The target was flavodoxin/nitric oxide synthase from Methanoplanus.

Target sequence: MIPGKVLVAYATRYGSTKDIAEAVSKTIREMGIETDCMDINSINPENLSDYDAFFVGSPLHLGKWLPEAKEFMQFRRDILNKKPVFIFTCGITIKDKTEHILKKAEFAIYEFSEYIKIDEKGFFPGKLTVSDLNESDSQIVRLAGVGEGDFTDTVSVIIWTKDIADKYFVDE

Starting minibinder sequence: MITLEEFAKYFEDPGDVIFIRFMEEMGIKDPEKLIEYNKKFKDFYDNNDPDSKEILKKLEKLAEEIKK

Predicted structure:
């Protein structure tokens, strides 16, 4: 089904997931599909029924999606379950793409399968700039041994989005 | 008794790495205590969705309990 309108909803703390969400949104718009790209905290829940497909994204912080993104999935599940749902997960450790790291990222989103049919999942590396972090996040990153860097892979995001459109955004 | 290096082989979760390194900085090296208290940390972590500040407070509390 070609959607009339798509929502790309994201949570973010430092911008990497927003950058991915914007790449997804731009890719869909270039196909001629109306698309809103919104921070989850800015979404009016009464407007969710206006969308025909959903992309929902969050970074991993300490191996978990952000609370507001989890709450969005849980509290809006009745609407989300009626339409295609594609999720994307951003994490600095995903740059290594080992089986171990991808398995942990999959585990972080496993709970959603208990109440939402997730049609596709994407896992993308992001960027980490230590000077942007607040004090407690900086301490956690130090303890985790995660180095800063920009591992953003916009090409992979575009390919993933196009593959979804080829599968799901088609006339029957 | 397992060494910290052997214990670290059980740590595949970022939370586990954070826990062990925090405890090492506190001078806590007893592997049996580390295994026991890592389970408490994981229970807190899994059931509460804590932010970084809450995690640091919990780690401090657990370290104090070990040192008693």
């Amino acid at each position: 089904m070609i959607p009339g309108k798509v929502l790309v909803a994201y949570a973010t703390r430092y911008g990497s997931t927003k950058d991915i969400a914007e790449a997804v949104s731009k890719t869909i718009r270039e196909m001629g599909i109306e698309t809103d790209c919104m921070d989850i905290n800015s979404i009016n829940p009464e407007n969710l029924s206006d969308y025909d497909a959903f992309f929902v994204g969050s970074p991993l912080h300490l191996g978990k999606w952000l609370p507001e993104a989890k709450e969005f999935m849980q509290f809006r599940r009745d609407i989300l379950n009626k339409k295609p749902v594609f999720i994307f997960t951003c994490g600095i450790t995903i740059k290594d793409k080992t089986e171990h790291i991808l398995k942990k990222a999959e585990f972080a989103i496993y709970e959603f399968s208990e109440y939402i049919k997730i049609d596709e999942k994407g896992f993308f590396p992001g960027k980490l700039t230590v000077s942007d972090l607040n004090e407690s996040d900086s301490q956690i990153v130090r303890l985790a041994g995660v180095g800063e860097g920009d591992f953003t892979d916009t090409v992979s995001v575009i390919i993933w989005t196009k593959d979804i459109a080829d599968k799901y955004f088609v006339d029957e | 008794m397992i060494t910290l290096e052997e214990f670290a082989k059980y740590f595949e979760d970022p939370g586990d790495v954070i826990f062990i390194r925090f405890m090492e900085e506190m001078g806590i090296k007893d592997p049996e205590k580390l295994i026991e208290y890592n389970k408490k940390f994981k229970d807190f972590y899994d059931n509460n969705d804590p932010d970084s500040k809450e995690i640091l407070k919990k780690l401090e509390k657990l370290a104090e309990e070990i040192k008693k």

All structures and binding effects reported here were computed, not measured.

Variant E12D/S52K behaved in the predictions as a much weaker binder than its parent, the starting design. Binder E12 had hydrogen-bonded to target H100, while S52 lay against target S136 and D137 and hydrogen-bonded to the latter. The variant could not be placed reliably. Aspartate may have lacked reach, or lysine may have been too long for the serine's site.

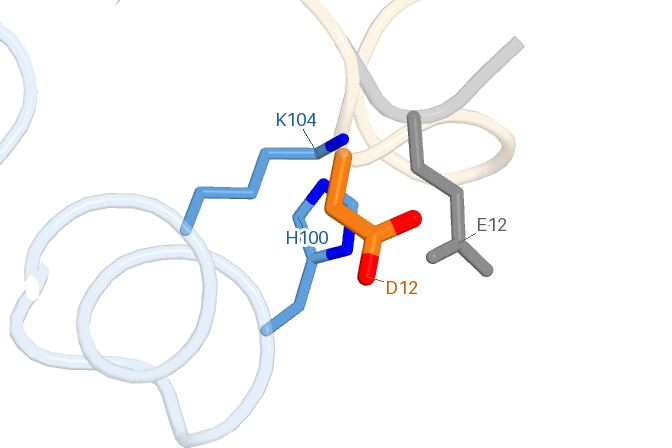
E12D on the parent's pose near target H100 and K104, with the old side chain gray, the new one orange and target residues blue. Dashes in these pictures mark polar contacts in a single prediction; the discussion ignores those that don't recur across predictions.

The modeled complex suggested that F22A/E25P loosened binding relative to the parent. Binder A22 still contacted target L143, as phenylalanine had, but P25 lost the glutamate's salt bridge to target R142. The missing charge pair, a smaller nonpolar surface or proline's disruption of helix 2 could each have contributed.

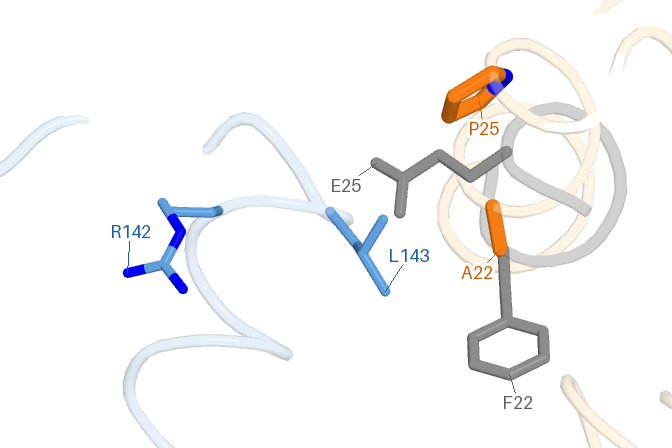
F22A and E25P beside target R142 and L143.

Predicted affinity for the I18W/F22V variant fell sharply. Binder I18 had rested on target I140, L143 and A144; tryptophan traded L143 for target L62, which binder Y45 no longer packed against. V22 kept its contact with target L143. The large indole ring may have crowded this hydrophobic patch, although its effect was not isolated.

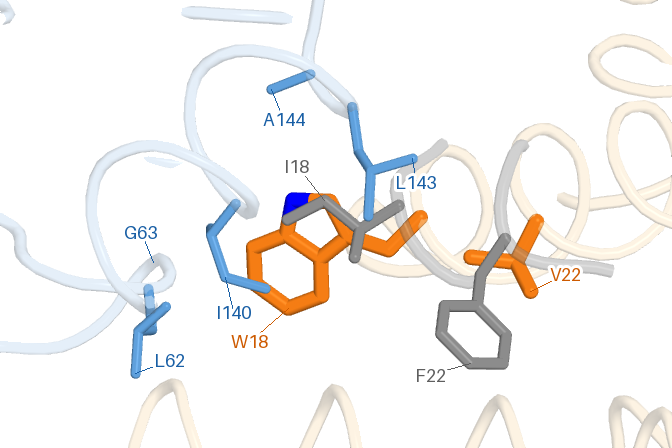
I18W and F22V with target L62, I140, L143 and A144.

For the I18M/S52R variant, computed binding was far weaker than the parent's. No dependable binding mode emerged. Flexible methionine may have fitted the patch around target I140 less well than branched isoleucine. Arginine, like lysine earlier, may have been too large beside target D137 despite its complementary charge.

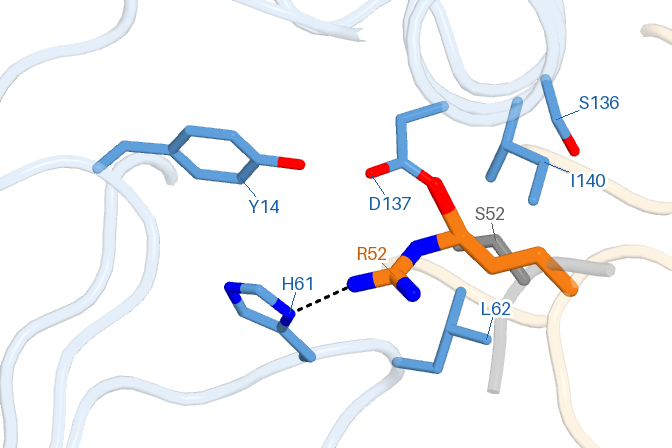
S52R near target S136, D137 and I140.

With G15A, V17I, I18V and S52N, the binder was predicted to bind more strongly, and this variant became the parent. Binder I17 stayed on target A144, and the smaller V18 kept all of isoleucine's partners. N52 retained the hydrogen bond to target D137 and also reached target I140. Target L62 gained packing from binder P14 and a light touch from A15, but lost binder I55. Helix 2 may have seated better, with alanine also stabilizing it, but no single replacement could be credited.

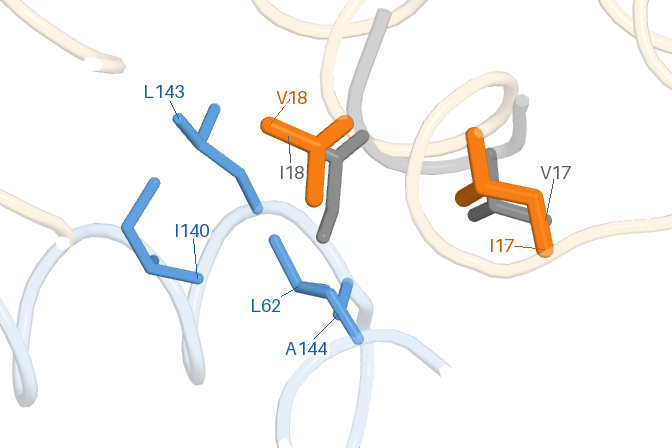
I18V and V17I with target L62, I140, L143 and A144.

Variant Y45Q/I55Y behaved as a severely compromised binder in the predictions, and its position on the target was uncertain. Binder Y45 had packed against target L62 and K64 and hydrogen-bonded to both, while I55 covered target I140. Glutamine removed an aromatic surface and tyrosine added bulk at 55, either of which could have spoiled the fit.

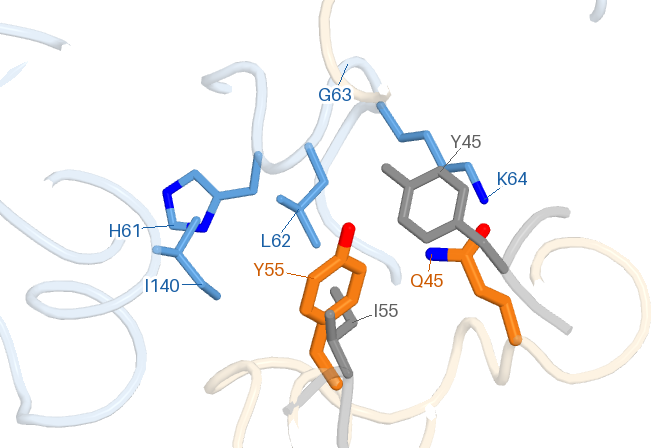
Y45Q and I55Y near target L62, K64 and I140.

Modeling suggested that R21L/Y45H/D46E/D49S greatly loosened binding, leaving no well-defined complex. Leucine could not reproduce the hydrogen bond from binder R21 to the backbone of target L143, nor serine the salt bridges from D49 to target K64 and K70. Histidine offered a smaller, more polar ring at 45, while D46 had only grazed target K64. Several anchors were thus probably weakened together.

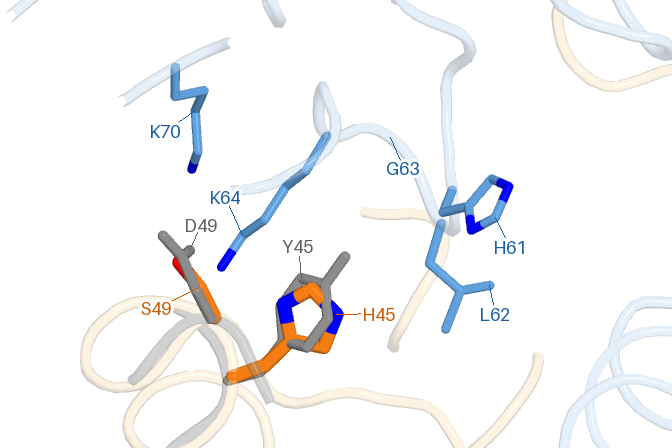
Y45H and D49S on the parent's pose near target L62, K64 and K70.

Predicted affinity dropped steeply for the F22L/Y45A variant, which had no trustworthy placement. Both replacements removed binder aromatic rings, one from target L143 and the other from target L62 and K64. Alanine probably left most of the tyrosine's space empty, although the leucine may also have mattered.

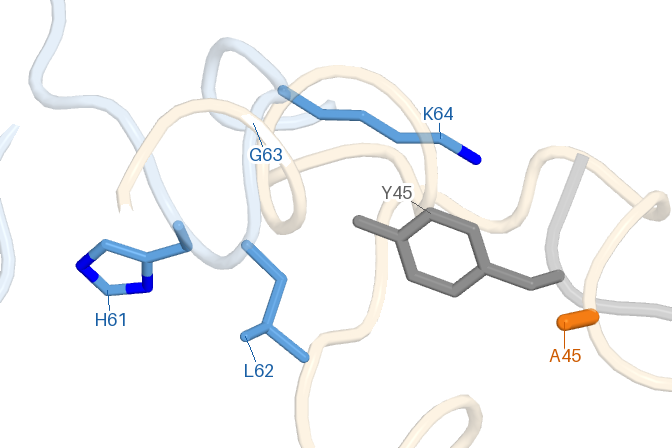
Y45A on the parent's pose near target L62 and K64.

The E12F/I55Q variant was assessed next, and its expected binding was far below the parent's. Its binding geometry remained unresolved. In this parent, binder E12 made a backbone hydrogen bond to target K104, which phenylalanine could in principle have kept. Losing the nearby negative charge, or setting polar glutamine against hydrophobic target I140, may have been costly.

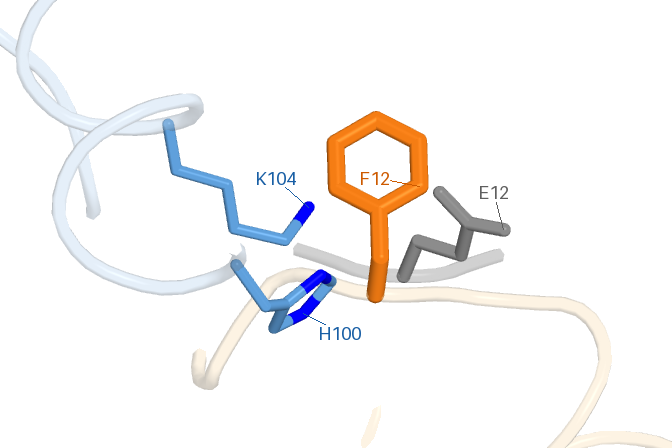
E12F on the parent's pose near target H100 and K104.

When edited by D13E and V18L, the binder was predicted to bind much less strongly. Binder D13 had only brushed target K104, whereas the longer glutamate formed a salt bridge with it. L18 kept target I140 and L143 but exchanged A144 for L62. The new charge pair was evidently not enough, and the result was consistent with position 18 preferring a compact, β-branched side chain.

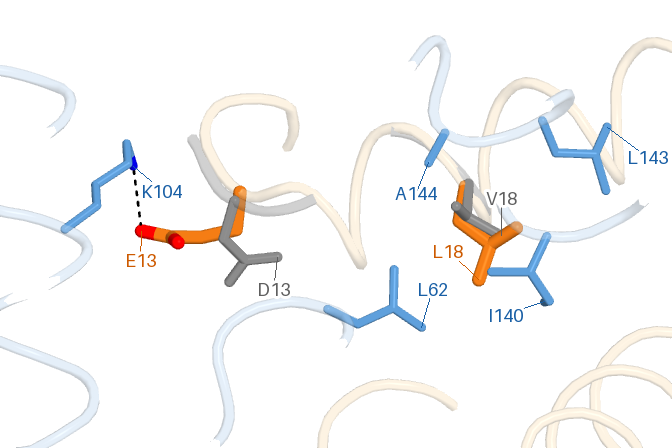
V18L and D13E with target L62, K104, I140, L143 and A144.

Variant D13S/R21E/F22W/K53L behaved computationally as a far poorer binder, with no credible docked arrangement. Binder D13 and K53 had been marginal contacts of target K104 and S136, respectively, whereas R21 and F22 both lay on target L143. Glutamate could not donate arginine's hydrogen bond and may have repelled binder E25, while tryptophan may have been too bulky.

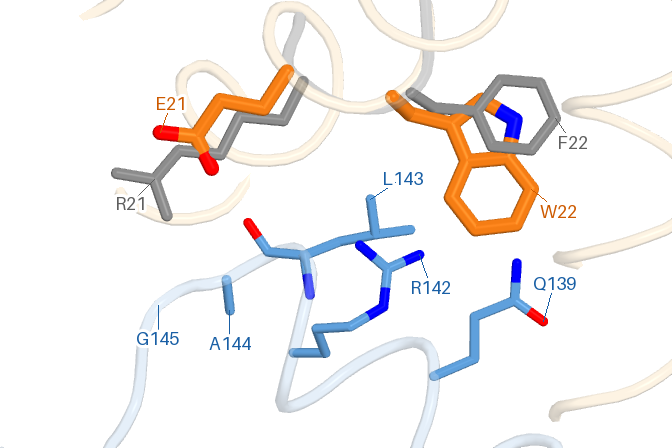
R21E and F22W on the parent's pose near target R142, L143 and A144.

The modeled complex suggested that Y45F/N52S tightened binding, and this variant became the parent. Binder F45 kept the packing on target L62 and K64 and the backbone hydrogen bond to K64, but lacked tyrosine's bond to the L62 backbone. The restored S52 contacted target S136, D137 and I140 just as asparagine had. Binder E12 lost its hydrogen bond to target K104. These contacts did not explain the gain, though they implied that the tyrosine hydroxyl was dispensable.

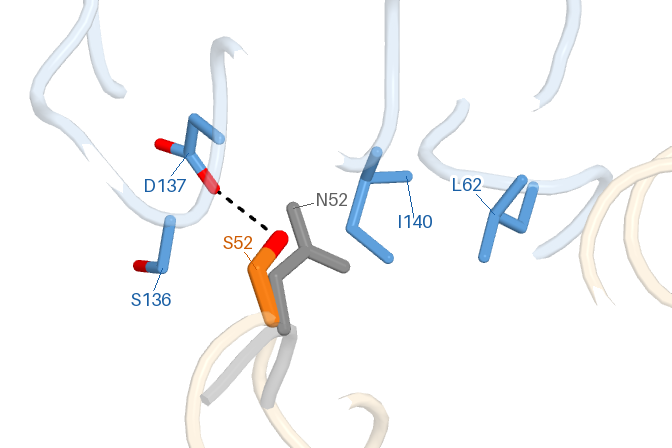
N52S with target L62, S136, D137 and I140.

Predicted affinity for the S52N/K53E variant went down substantially. The binder shifted on the target, and neither new residue held a lasting contact, so the hydrogen bond from position 52 to target D137 was lost. Binder K53 had only skimmed target S136, but reversing its charge near acidic target D137 may have been unfavorable.

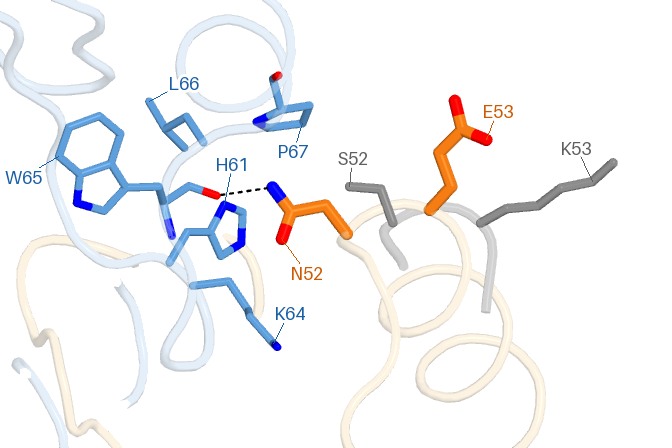
S52N and K53E, with the parent laid onto the variant's pose, near target H61, K64, W65 and P67.

In the case of P14L/S52N, computed binding was much weaker than the parent's, and the binder's location was ambiguous. Binder P14 had packed against target L62 from the start of helix 2. Leucine may have disturbed that contact or the rigid turn into the helix, but its effect could not be separated from that of asparagine at 52.

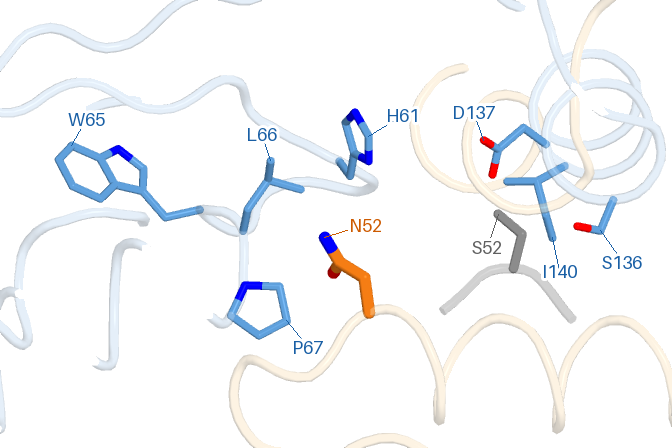
S52N on the parent's pose near target S136, D137 and I140.

Given L34I and S52N, the binder was expected to bind far less strongly. Binder position 34 had no persistent target contact before or after. N52 still hydrogen-bonded to target D137 but no longer packed against it, and the binder moved. Isoleucine may have altered the binder's own packing. Alternatively, asparagine, accommodated earlier alongside Y45, may have suited the F45 parent poorly, since every variant combining the two fared badly.

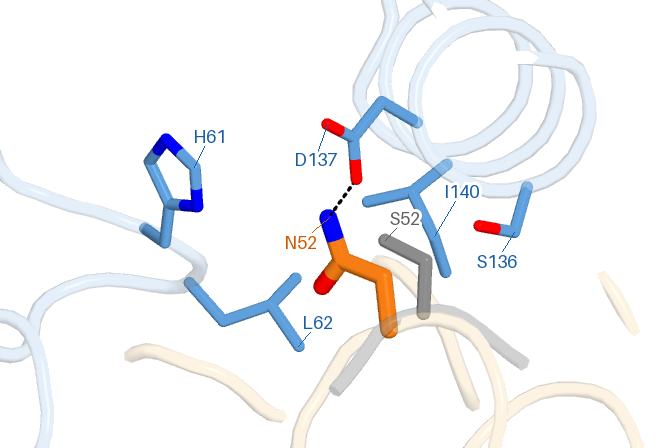
S52N with target L62, S136, D137 and I140.

Variant E12D/A15L/F22L/D46K behaved as a greatly weakened binder in the modeling, which gave no convincing complex. Binder E12, A15 and D46 had made only glancing contact with target K104, L62 and K64, respectively, while F22 packed on target L143. Leucine may have crowded position 15, lysine may have repelled target K64, and the ring at 22 was again removed.

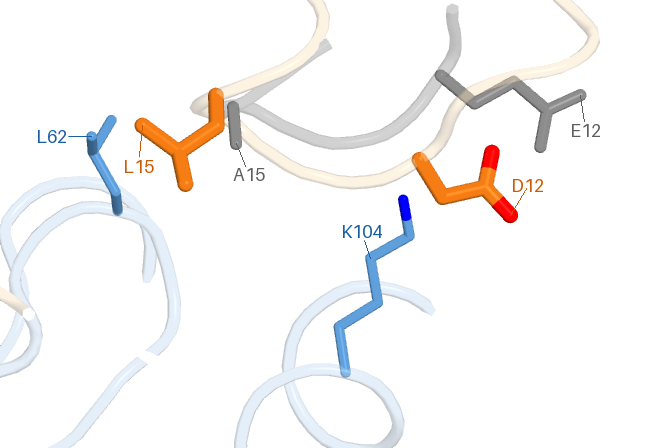
E12D and A15L on the parent's pose near target L62 and K104.

The best design was the Y45F/N52S variant, which differed from the start by G15A, V17I, I18V and Y45F. It was predicted to bind far more strongly than the starting design, through a confidently modeled interface.

Final sequence: MITLEEFAKYFEDPADIVFIRFMEEMGIKDPEKLIEYNKKFKDFFDNNDPDSKEILKKLEKLAEEIKK

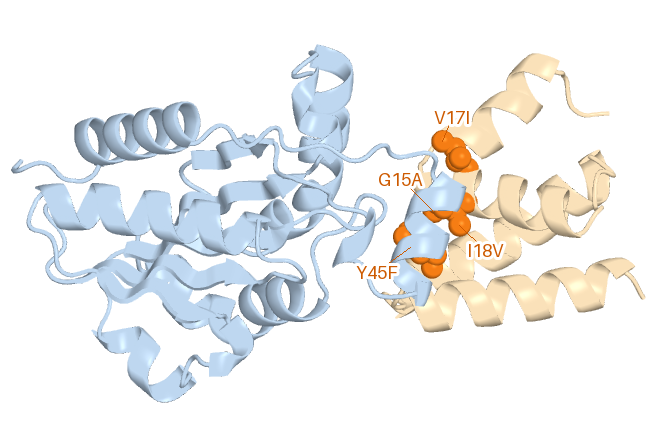
The final complex, with the target pale blue, the binder pale orange and side chains that differ from the start shown as orange spheres.

Overall, the predictions favored closely fitted nonpolar contacts with target L62, I140, L143 and A144. On the binder, these came from proline at 14, branched aliphatic residues at 17, 18, 55 and 56, and phenylalanines at 22 and 45. Polar contacts surrounded them: binder D13 paired with target K104, E25 with target R142, and D49 with target K64 and K70. Binder R21 hydrogen-bonded to the backbone of target L143, and a small serine at 52 to target D137.

The predictions disfavored variants with tryptophan, methionine or leucine at binder position 18, any tested substitute for F22, a small or polar residue at 45, or a polar or aromatic one at 55. The same held for long basic residues at 52, asparagine there alongside F45, and loss of the charges at 21, 25 or 49. Because every variant combined several replacements, these preferences remained inferences about individual positions.